User: The target is a type II toxin-antitoxin system RelE/ParE family toxin from Hymenobacter.

Target sequence: MPRFALSELDGLDRLPNVRFPIYKLETNGTCEYDQWRETIKAEGTYAAELKTLDTLILMHAQMQRLSPSKYKELSGGGDIKEFEFRSRNLRIYGFKLPGGPGQQGKVIFIGGHNDKTQQKHDIARMRRTKKEYYDSQSK

Starting binder: QRDEDSEDEKFDLQDEFFDILERADEVESEEDLERAIEEFAELYRRFRRWFERYGPDEDDGDLFLYAIIRFFYQLVREARERIRRSQ

A model of the two together, with the target as the first chain:
């Protein structure tokens, strides 16, 4: 079974009006989201969209309502809902961290492109990882 | 219906804001910068009009106004630096 840890998203804890935490998932000491971001930066083509995604994440953490073209909760995830942030060509996927009022959070797993085949693969992978994460938490 | 029209209009303005933000790195000349400034000014006026009609009843309207202004100044500052470096 993989070893999971949560790390805080850089800079969010220092901003005003953040209403809940957003974490990144680490699997066996590696953060796939961070590795994906470095790949996008190195390729360059869509690097500017990372700024959009960071802004969306911040606005969401402040509980600003975002249009469905920018943020969606995914259907079909059962009791623990999943989500995506959306830019023109990129997607960020994750799942909710349930808790009491005012203590709920969200976990970012990975990003990808908006290609339909890749999206299906990324969502399936995120769902498998969500299940493994919560299985690891339940003993 | 009127509340749904308010939210639909706000989301349309959000979409326009992020479309402009995604093109920000393409501003490399004084002419591009003037067009970007005019686009943001028009977006800001439309959102101000939205806010005057609905904003006192919407709890996040002022946060979105602030976001537009903040990222607009950041866009202009970054674009001017790129233009200066290219000359």

All structures and binding outcomes here are computed predictions, not measurements.

Round one edits the binder's first helix: Lys10 to Gln, Phe11 to Ser and Gln14 to Ile. Lys10 sits near target Arg65, Phe11 lies against target Leu66, Ser67 and Pro68, and Gln14 hydrogen-bonds to that loop's backbone. What happens?

Model: The variant comes out far behind in the prediction, with no reliable pose, so the start remains the reference. Isoleucine cannot make glutamine's hydrogen bonds, which may matter.

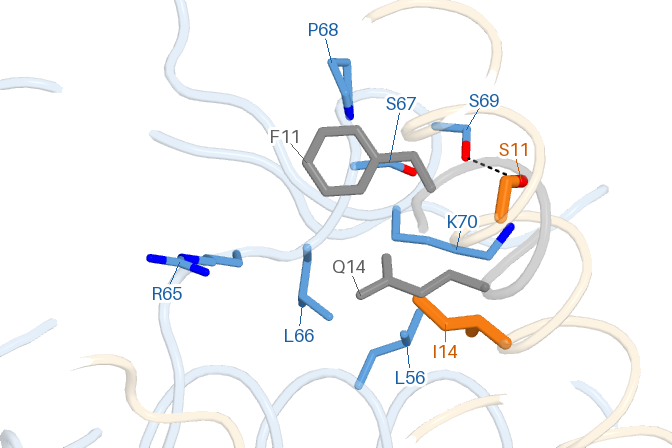
Gln14 to Ile and Phe11 to Ser beside target Arg65 to Lys70, with old side chains gray, new ones orange and target residues blue. Here and below, any dashes link polar atoms that lie close in one sampled model; a bond that most other predictions lack is treated as absent in the text.

User: What about Glu7 to Tyr and Arg23 to Ser? Glu7 salt-bridges target Arg65; Arg23 has no lasting partner.

Model: The prediction is about level, and the reference stays. Tyr7 rests against Arg65, perhaps compensating for the lost bridge, while Ser23 grazes target Arg88.

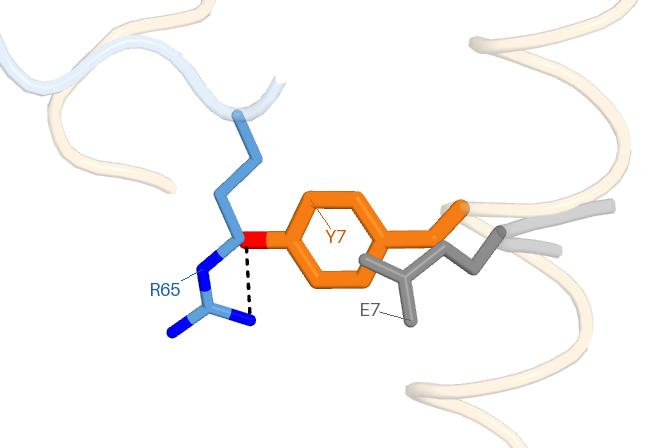
Glu7 to Tyr beside target Arg65.

User: And Phe11 to Met with Phe64 to Lys? Phe11 covers the target loop, and Phe64, on helix three, meets target Met59.

Model: That falls far behind, without a dependable pose. A charge beside greasy Met59 is a plausible cost.

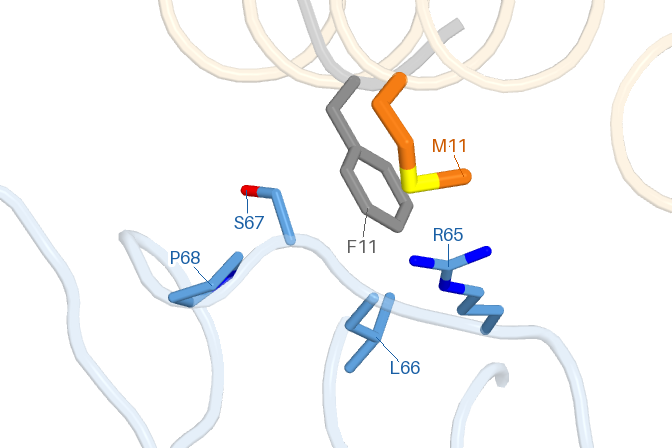
Phe11 to Met beside target Arg65 to Pro68.

User: Next, Lys10 to Tyr and Glu22 to Gln? Lys10 faces positive target Arg65. Glu22 touches target Thr52 and negative Glu49, and bridges to Arg88.

Model: This comes out far ahead in the prediction and becomes the reference. Tyr10 lies along Arg65 and hydrogen-bonds to its backbone, while binder Asp60 loses its bond there. Gln22 only brushes its old partners. Both edits remove a like-charge pairing, which probably helps, but their shares cannot be separated.

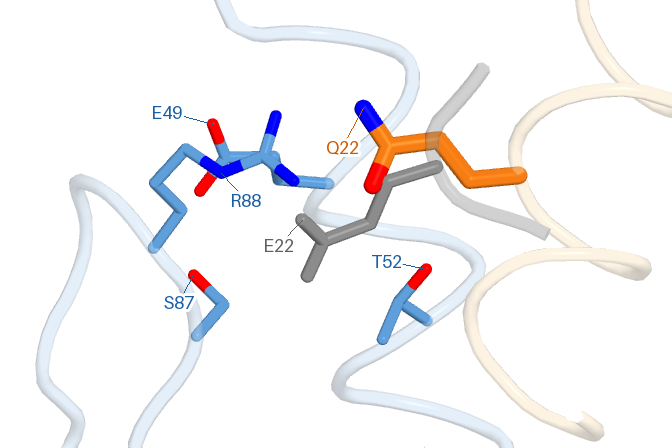
Glu22 to Gln among target Glu49, Thr52 and Arg88.

User: Gln14 to Ala and Trp50 to Gln? Gln14 bonds to the backbone of target Arg65 and Ser67; Trp50, on helix two, skims Arg65.

Model: The pair lands far behind, its pose uncertain. Losing glutamine's backbone bonds again looks costly, though Trp50 may also support the fold.

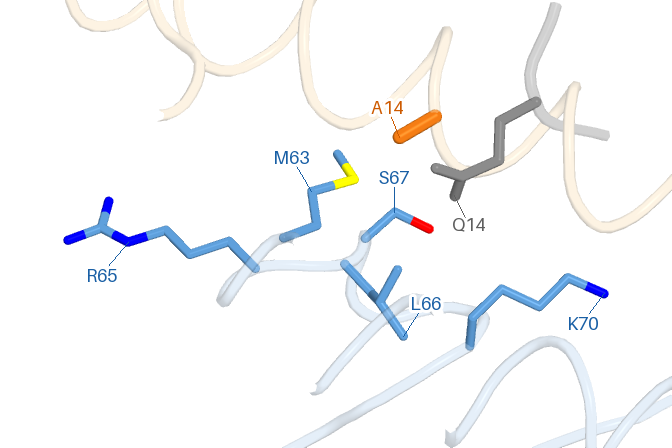
Gln14 to Ala near target Arg65, Leu66 and Ser67.

User: Asp15 to Glu and Phe18 to Glu? Asp15 pairs with target Lys70, and Phe18 nestles among target Thr52, Thr55, Leu56, Met59 and Lys70.

Model: Far behind, and no convincing pose emerges. Burying a carboxylate in that largely nonpolar patch is the likelier problem.

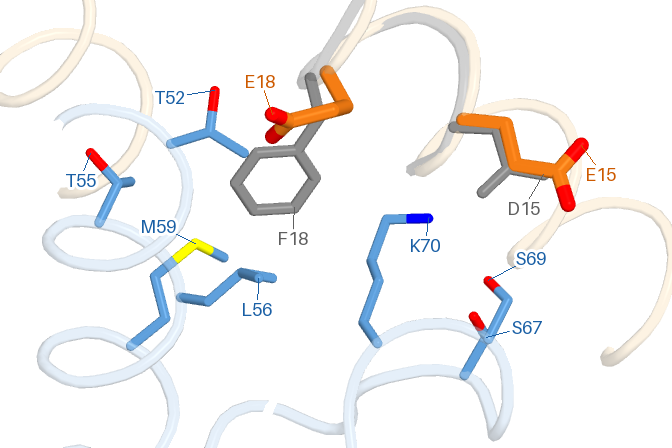
Phe18 to Glu and Asp15 to Glu, overlaid on the earlier pose, near target Leu56, Met59 and Lys70.

User: How about Phe18 to Leu, in that same patch, with Glu26 to Ile? Glu26 touches target Ala48.

Model: The prediction puts it far behind. Leu18 loses Thr52 and Met59, and Ile26 finds no regular partner. Greasiness alone seems insufficient without the ring's reach.

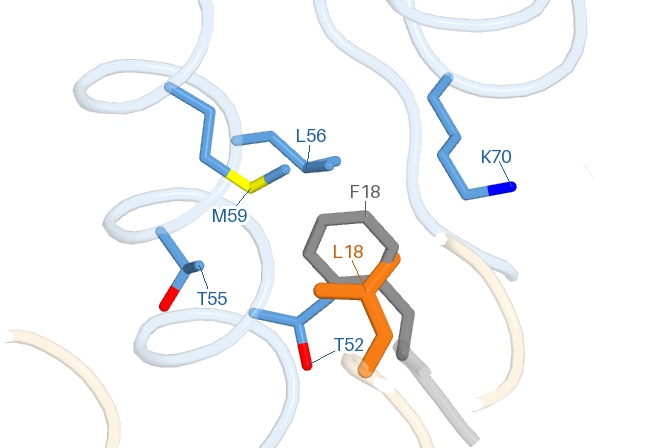
Phe18 to Leu among target Thr52, Leu56 and Met59.

User: Phe11 to Tyr and Phe71 to His? Phe11 now rests on target Ser67, and Phe71, on helix three, against target Leu15, Thr55, Leu58 and Met59.

Model: These finish far behind. Tyr11 keeps Ser67, but His71 loses Leu15. A smaller, more polar ring probably suits this hydrophobic surface less well.

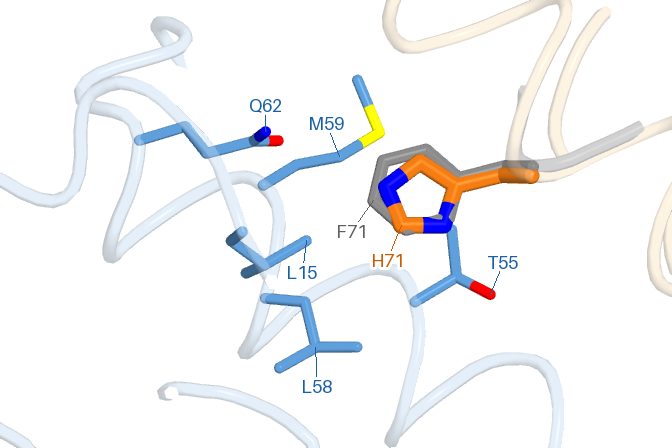
Phe71 to His facing target Leu15, Leu58 and Met59.

User: Asp25 to Asn, Glu26 to Arg and Arg70 to Tyr? They touch target Lys51, Ala48 and Pro16 respectively, and Arg70 also bonds to target Arg14's backbone.

Model: The trio comes out ahead in the prediction, giving a new reference. Asn25 hydrogen-bonds to Lys51, and Arg26 has no persistent contact. Tyr70 covers target Leu15 and Pro16, with binder Tyr66 joining it on the proline. Aromatic rings stack well on proline, which may contribute.

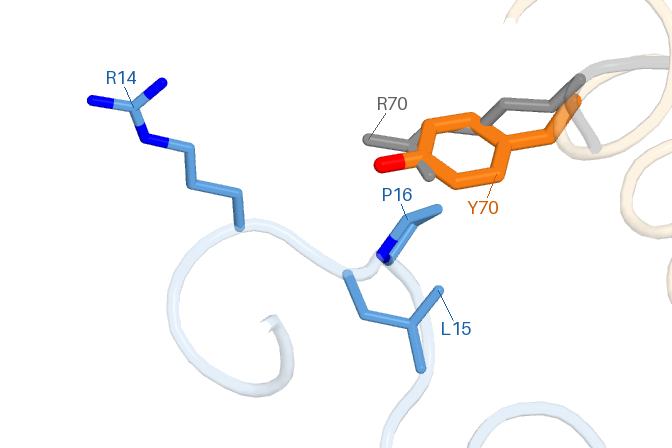
Arg70 to Tyr beside target Arg14, Leu15 and Pro16.

User: Asp15 to Gln, Phe64 to His and Phe71 to Trp? Asp15 bridges to target Lys70, Phe64 touches target Gln64, and Phe71 fills its hydrophobic patch.

Model: The result is far behind, with no trustworthy pose. The lost charge pair or crowding by tryptophan could each be responsible.

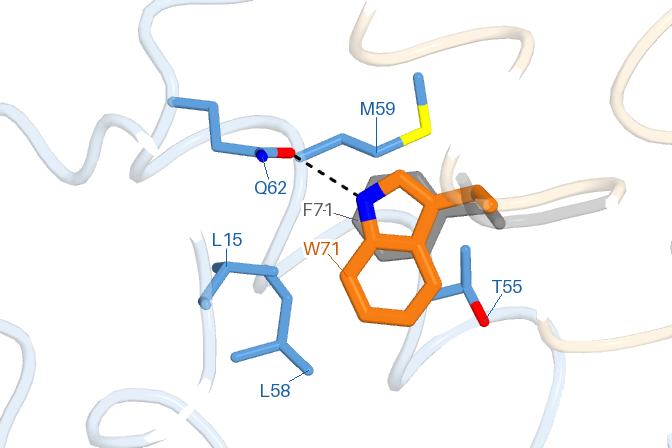
Phe71 to Trp near target Leu15, Leu58 and Met59.

User: Glu7 to Pro, Phe18 to Met and Ala67 to Gln? Glu7 pairs with target Arg65, Phe18 spans target Thr52, Leu56, Met59 and Lys70, and Ala67 grazes target Gln62 and Gln64.

Model: They trail far behind. Pro7 loses the bridge, Met18 loses Lys70, and Gln67 meets Gln62. Binder Gln14 also drops a backbone bond, suggesting a looser hold on the loop.

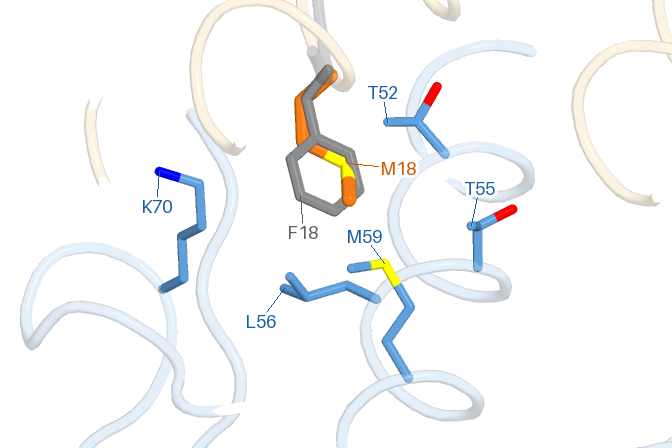
Phe18 to Met among target Leu56, Met59 and Lys70.

User: Glu7 to His, Phe17 to Ile and Tyr66 to Leu? Their target partners are Arg65, Met59 and Pro16, in that order.

Model: This drops far behind and has no secure pose. Since tyrosine is tolerated at position 7, I suspect the two lost aromatic rings.

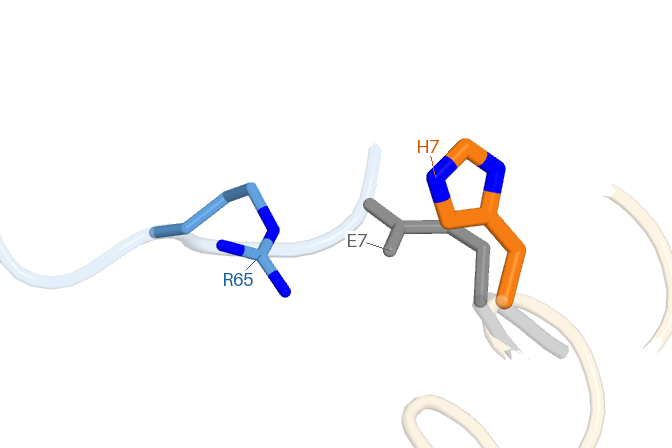
Glu7 to His, overlaid on the earlier pose, beside target Arg65.

User: Phe11 to Trp and Ala67 to Leu? Phe11 touches target Ser67 and Pro68; Ala67 skims target Gln62 and Gln64.

Model: The prediction leaves them far behind. Trp11 spreads over target Arg65 to Ser67, and Leu67 presses on both glutamines. Yet binder Tyr10 loses its backbone bond and Tyr70 leaves Pro16, so the extra bulk may displace better contacts.

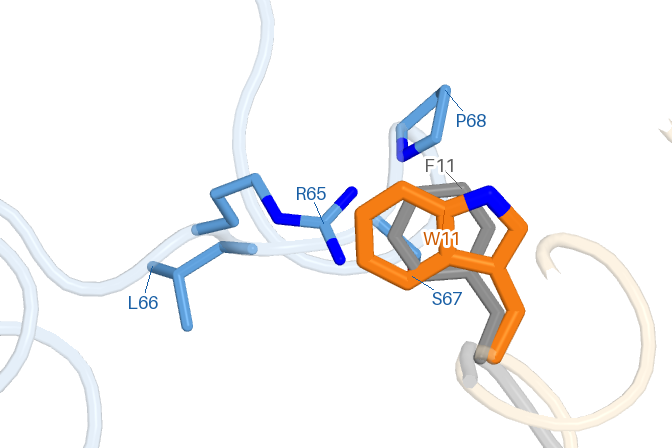
Phe11 to Trp against target Arg65 to Pro68.

User: Glu7 to Leu, Phe18 to Tyr and Glu78 to Ala? The glutamates bridge to target Arg65 and Lys51, and Phe18 sits against target Leu56 and Met59.

Model: It ends far behind, with the pose unresolved. Two salt bridges go at once, and Phe18's site may have no room for a hydroxyl.

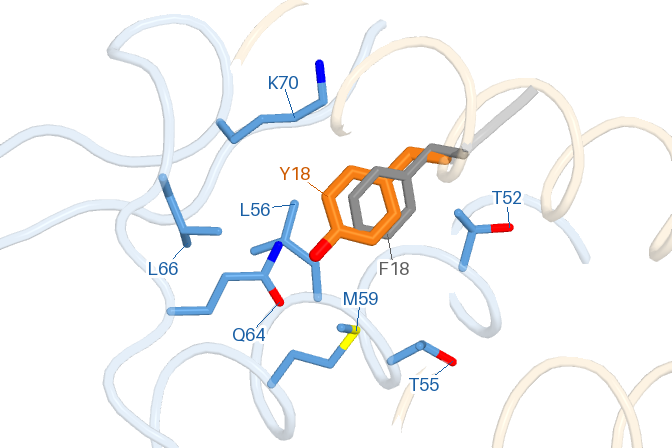
Phe18 to Tyr near target Leu56, Met59 and Lys70.

User: Phe11 to Glu and Asn25 to His? Phe11 lies on target Ser67 and Pro68, and Asn25 hydrogen-bonds to target Lys51.

Model: This one comes out ahead in the prediction and takes over as the reference. Glu11 keeps Ser67 and hydrogen-bonds to target Ser69, and binder Gln14 adds a bond to Ser67. His25 rests on Lys51, though binder Glu78's bridge there disappears. Position 11 may favor a side chain that can bond to the serines over sheer bulk.

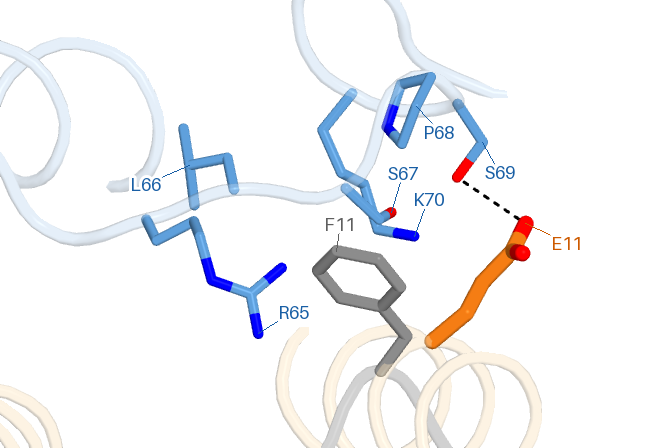
Phe11 to Glu beside target Ser67, Pro68 and Ser69.

User: Ala36 to Leu and Ala67 to Asn? Ala36, on helix two, is off the interface, while Ala67 brushes target Gln62 and Gln64.

Model: The variant slips behind, by a more moderate margin. Asn67 hydrogen-bonds to Gln62, but binder Tyr70 loses target Leu15, and Leu36 still touches no target residue steadily. Position 67 may need to stay small.

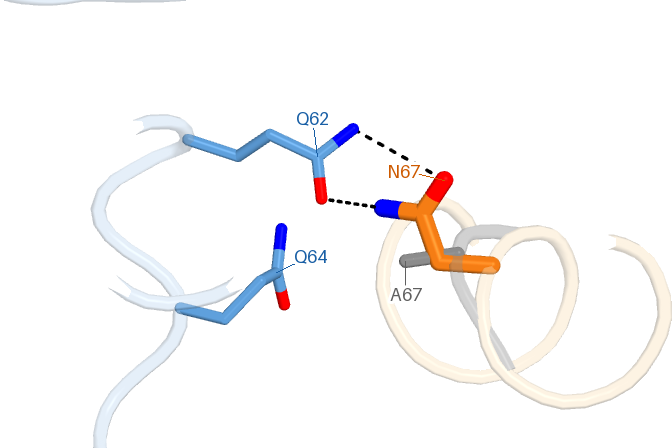
Ala67 to Asn beside target Gln62 and Gln64.

User: Phe18 to Leu, Leu63 to Glu and Ala67 to Asn? Phe18 and Ala67 sit as before; Leu63 grazes target Asn17, Arg19 and Gln64.

Model: Together they fall far behind. Glu63 bridges to Arg19 and Asn67 bonds to Asn17, but Leu18 and binder Phe64 both lose target Met59. The new polar links apparently cannot replace that packing.

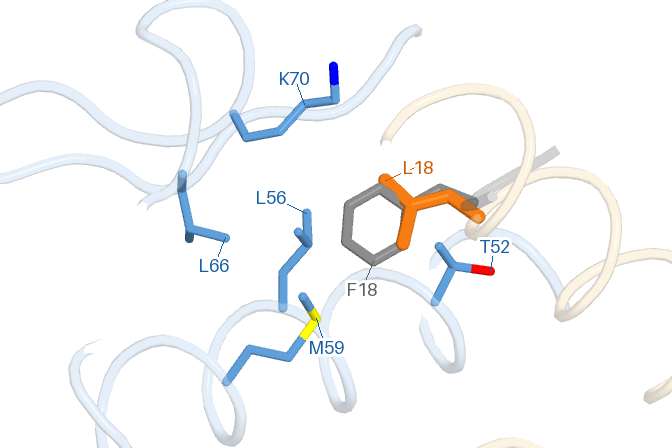
Phe18 to Leu among target Thr52, Leu56 and Met59.

User: Glu7 to Gln, Leu21 to Ile and Phe71 to His? Glu7 pairs with target Arg65, Leu21 touches target Thr55, and Phe71 reaches from target Leu15 to Met59.

Model: The set comes out behind in the prediction. Gln7 hardly reaches Arg65, and Ile21 shifts to target Thr52. His71 bonds to target Gln62 but again loses Leu15, probably a poor trade.

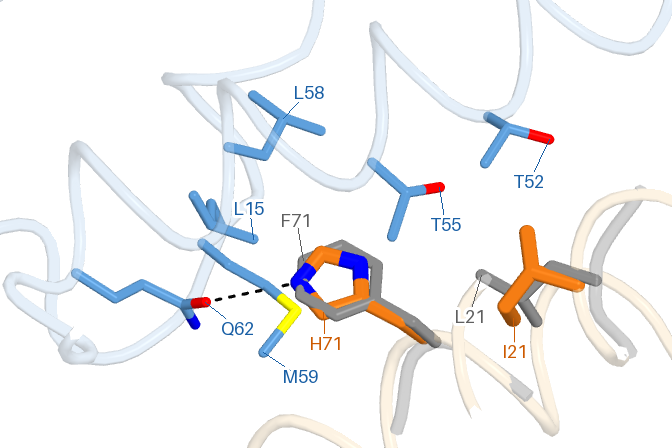
Phe71 to His and Leu21 to Ile near target Leu15, Thr52, Thr55 and Gln62.

User: Asp15 to Leu, Arg26 to Met and Tyr70 to Ile? Asp15 bridges to target Lys70, Arg26 now touches target Ala48, and Tyr70 covers target Leu15 and Pro16.

Model: That is far behind, with no believable pose. Removing both the salt bridge and the ring on proline could explain it.

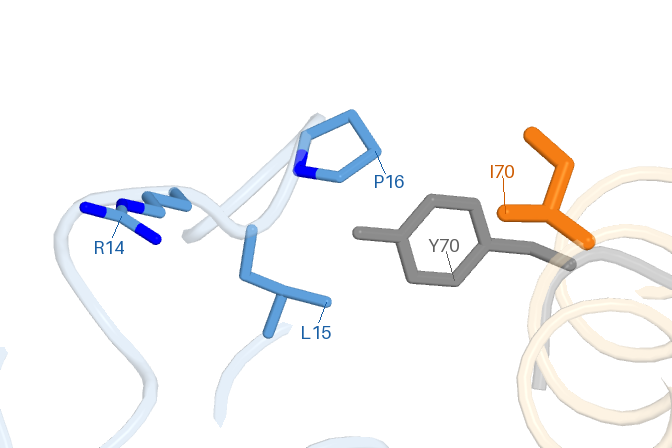
Tyr70 to Ile, overlaid on the earlier pose, near target Leu15 and Pro16.

User: Which design is best overall, and what does this target want?

Model: The design from round fifteen, far ahead of the start in predicted binding, carries Tyr10, Glu11, Gln22, His25, Arg26 and Tyr70: QRDEDSEDEYEDLQDEFFDILQRAHRVESEEDLERAIEEFAELYRRFRRWFERYGPDEDDGDLFLYAIIYFFYQLVREARERIRRSQ

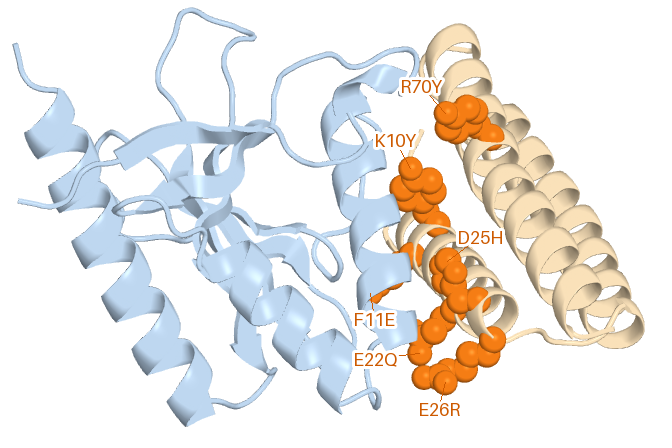
The final complex, target pale blue and binder pale orange, with side chains changed from the start as orange spheres.

The predictions favor phenylalanines at binder positions 18 and 71, covering the target's hydrophobic surface around Leu56, Leu58 and Met59, supported by Phe17 and Phe64. Along the target loop from Arg65 to Lys70, they favor Tyr10 and Gln14 for backbone bonds, Glu11 for the serines and Asp15 for the lysine. They also favor Tyr70 over target Pro16 and neutral Gln22 near target Glu49.

They disfavor like charges facing each other, replacing the central phenylalanines, removing Gln14 or Asp15, and enlarging Ala67. Because every round combines edits, these preferences are inferences from patterns.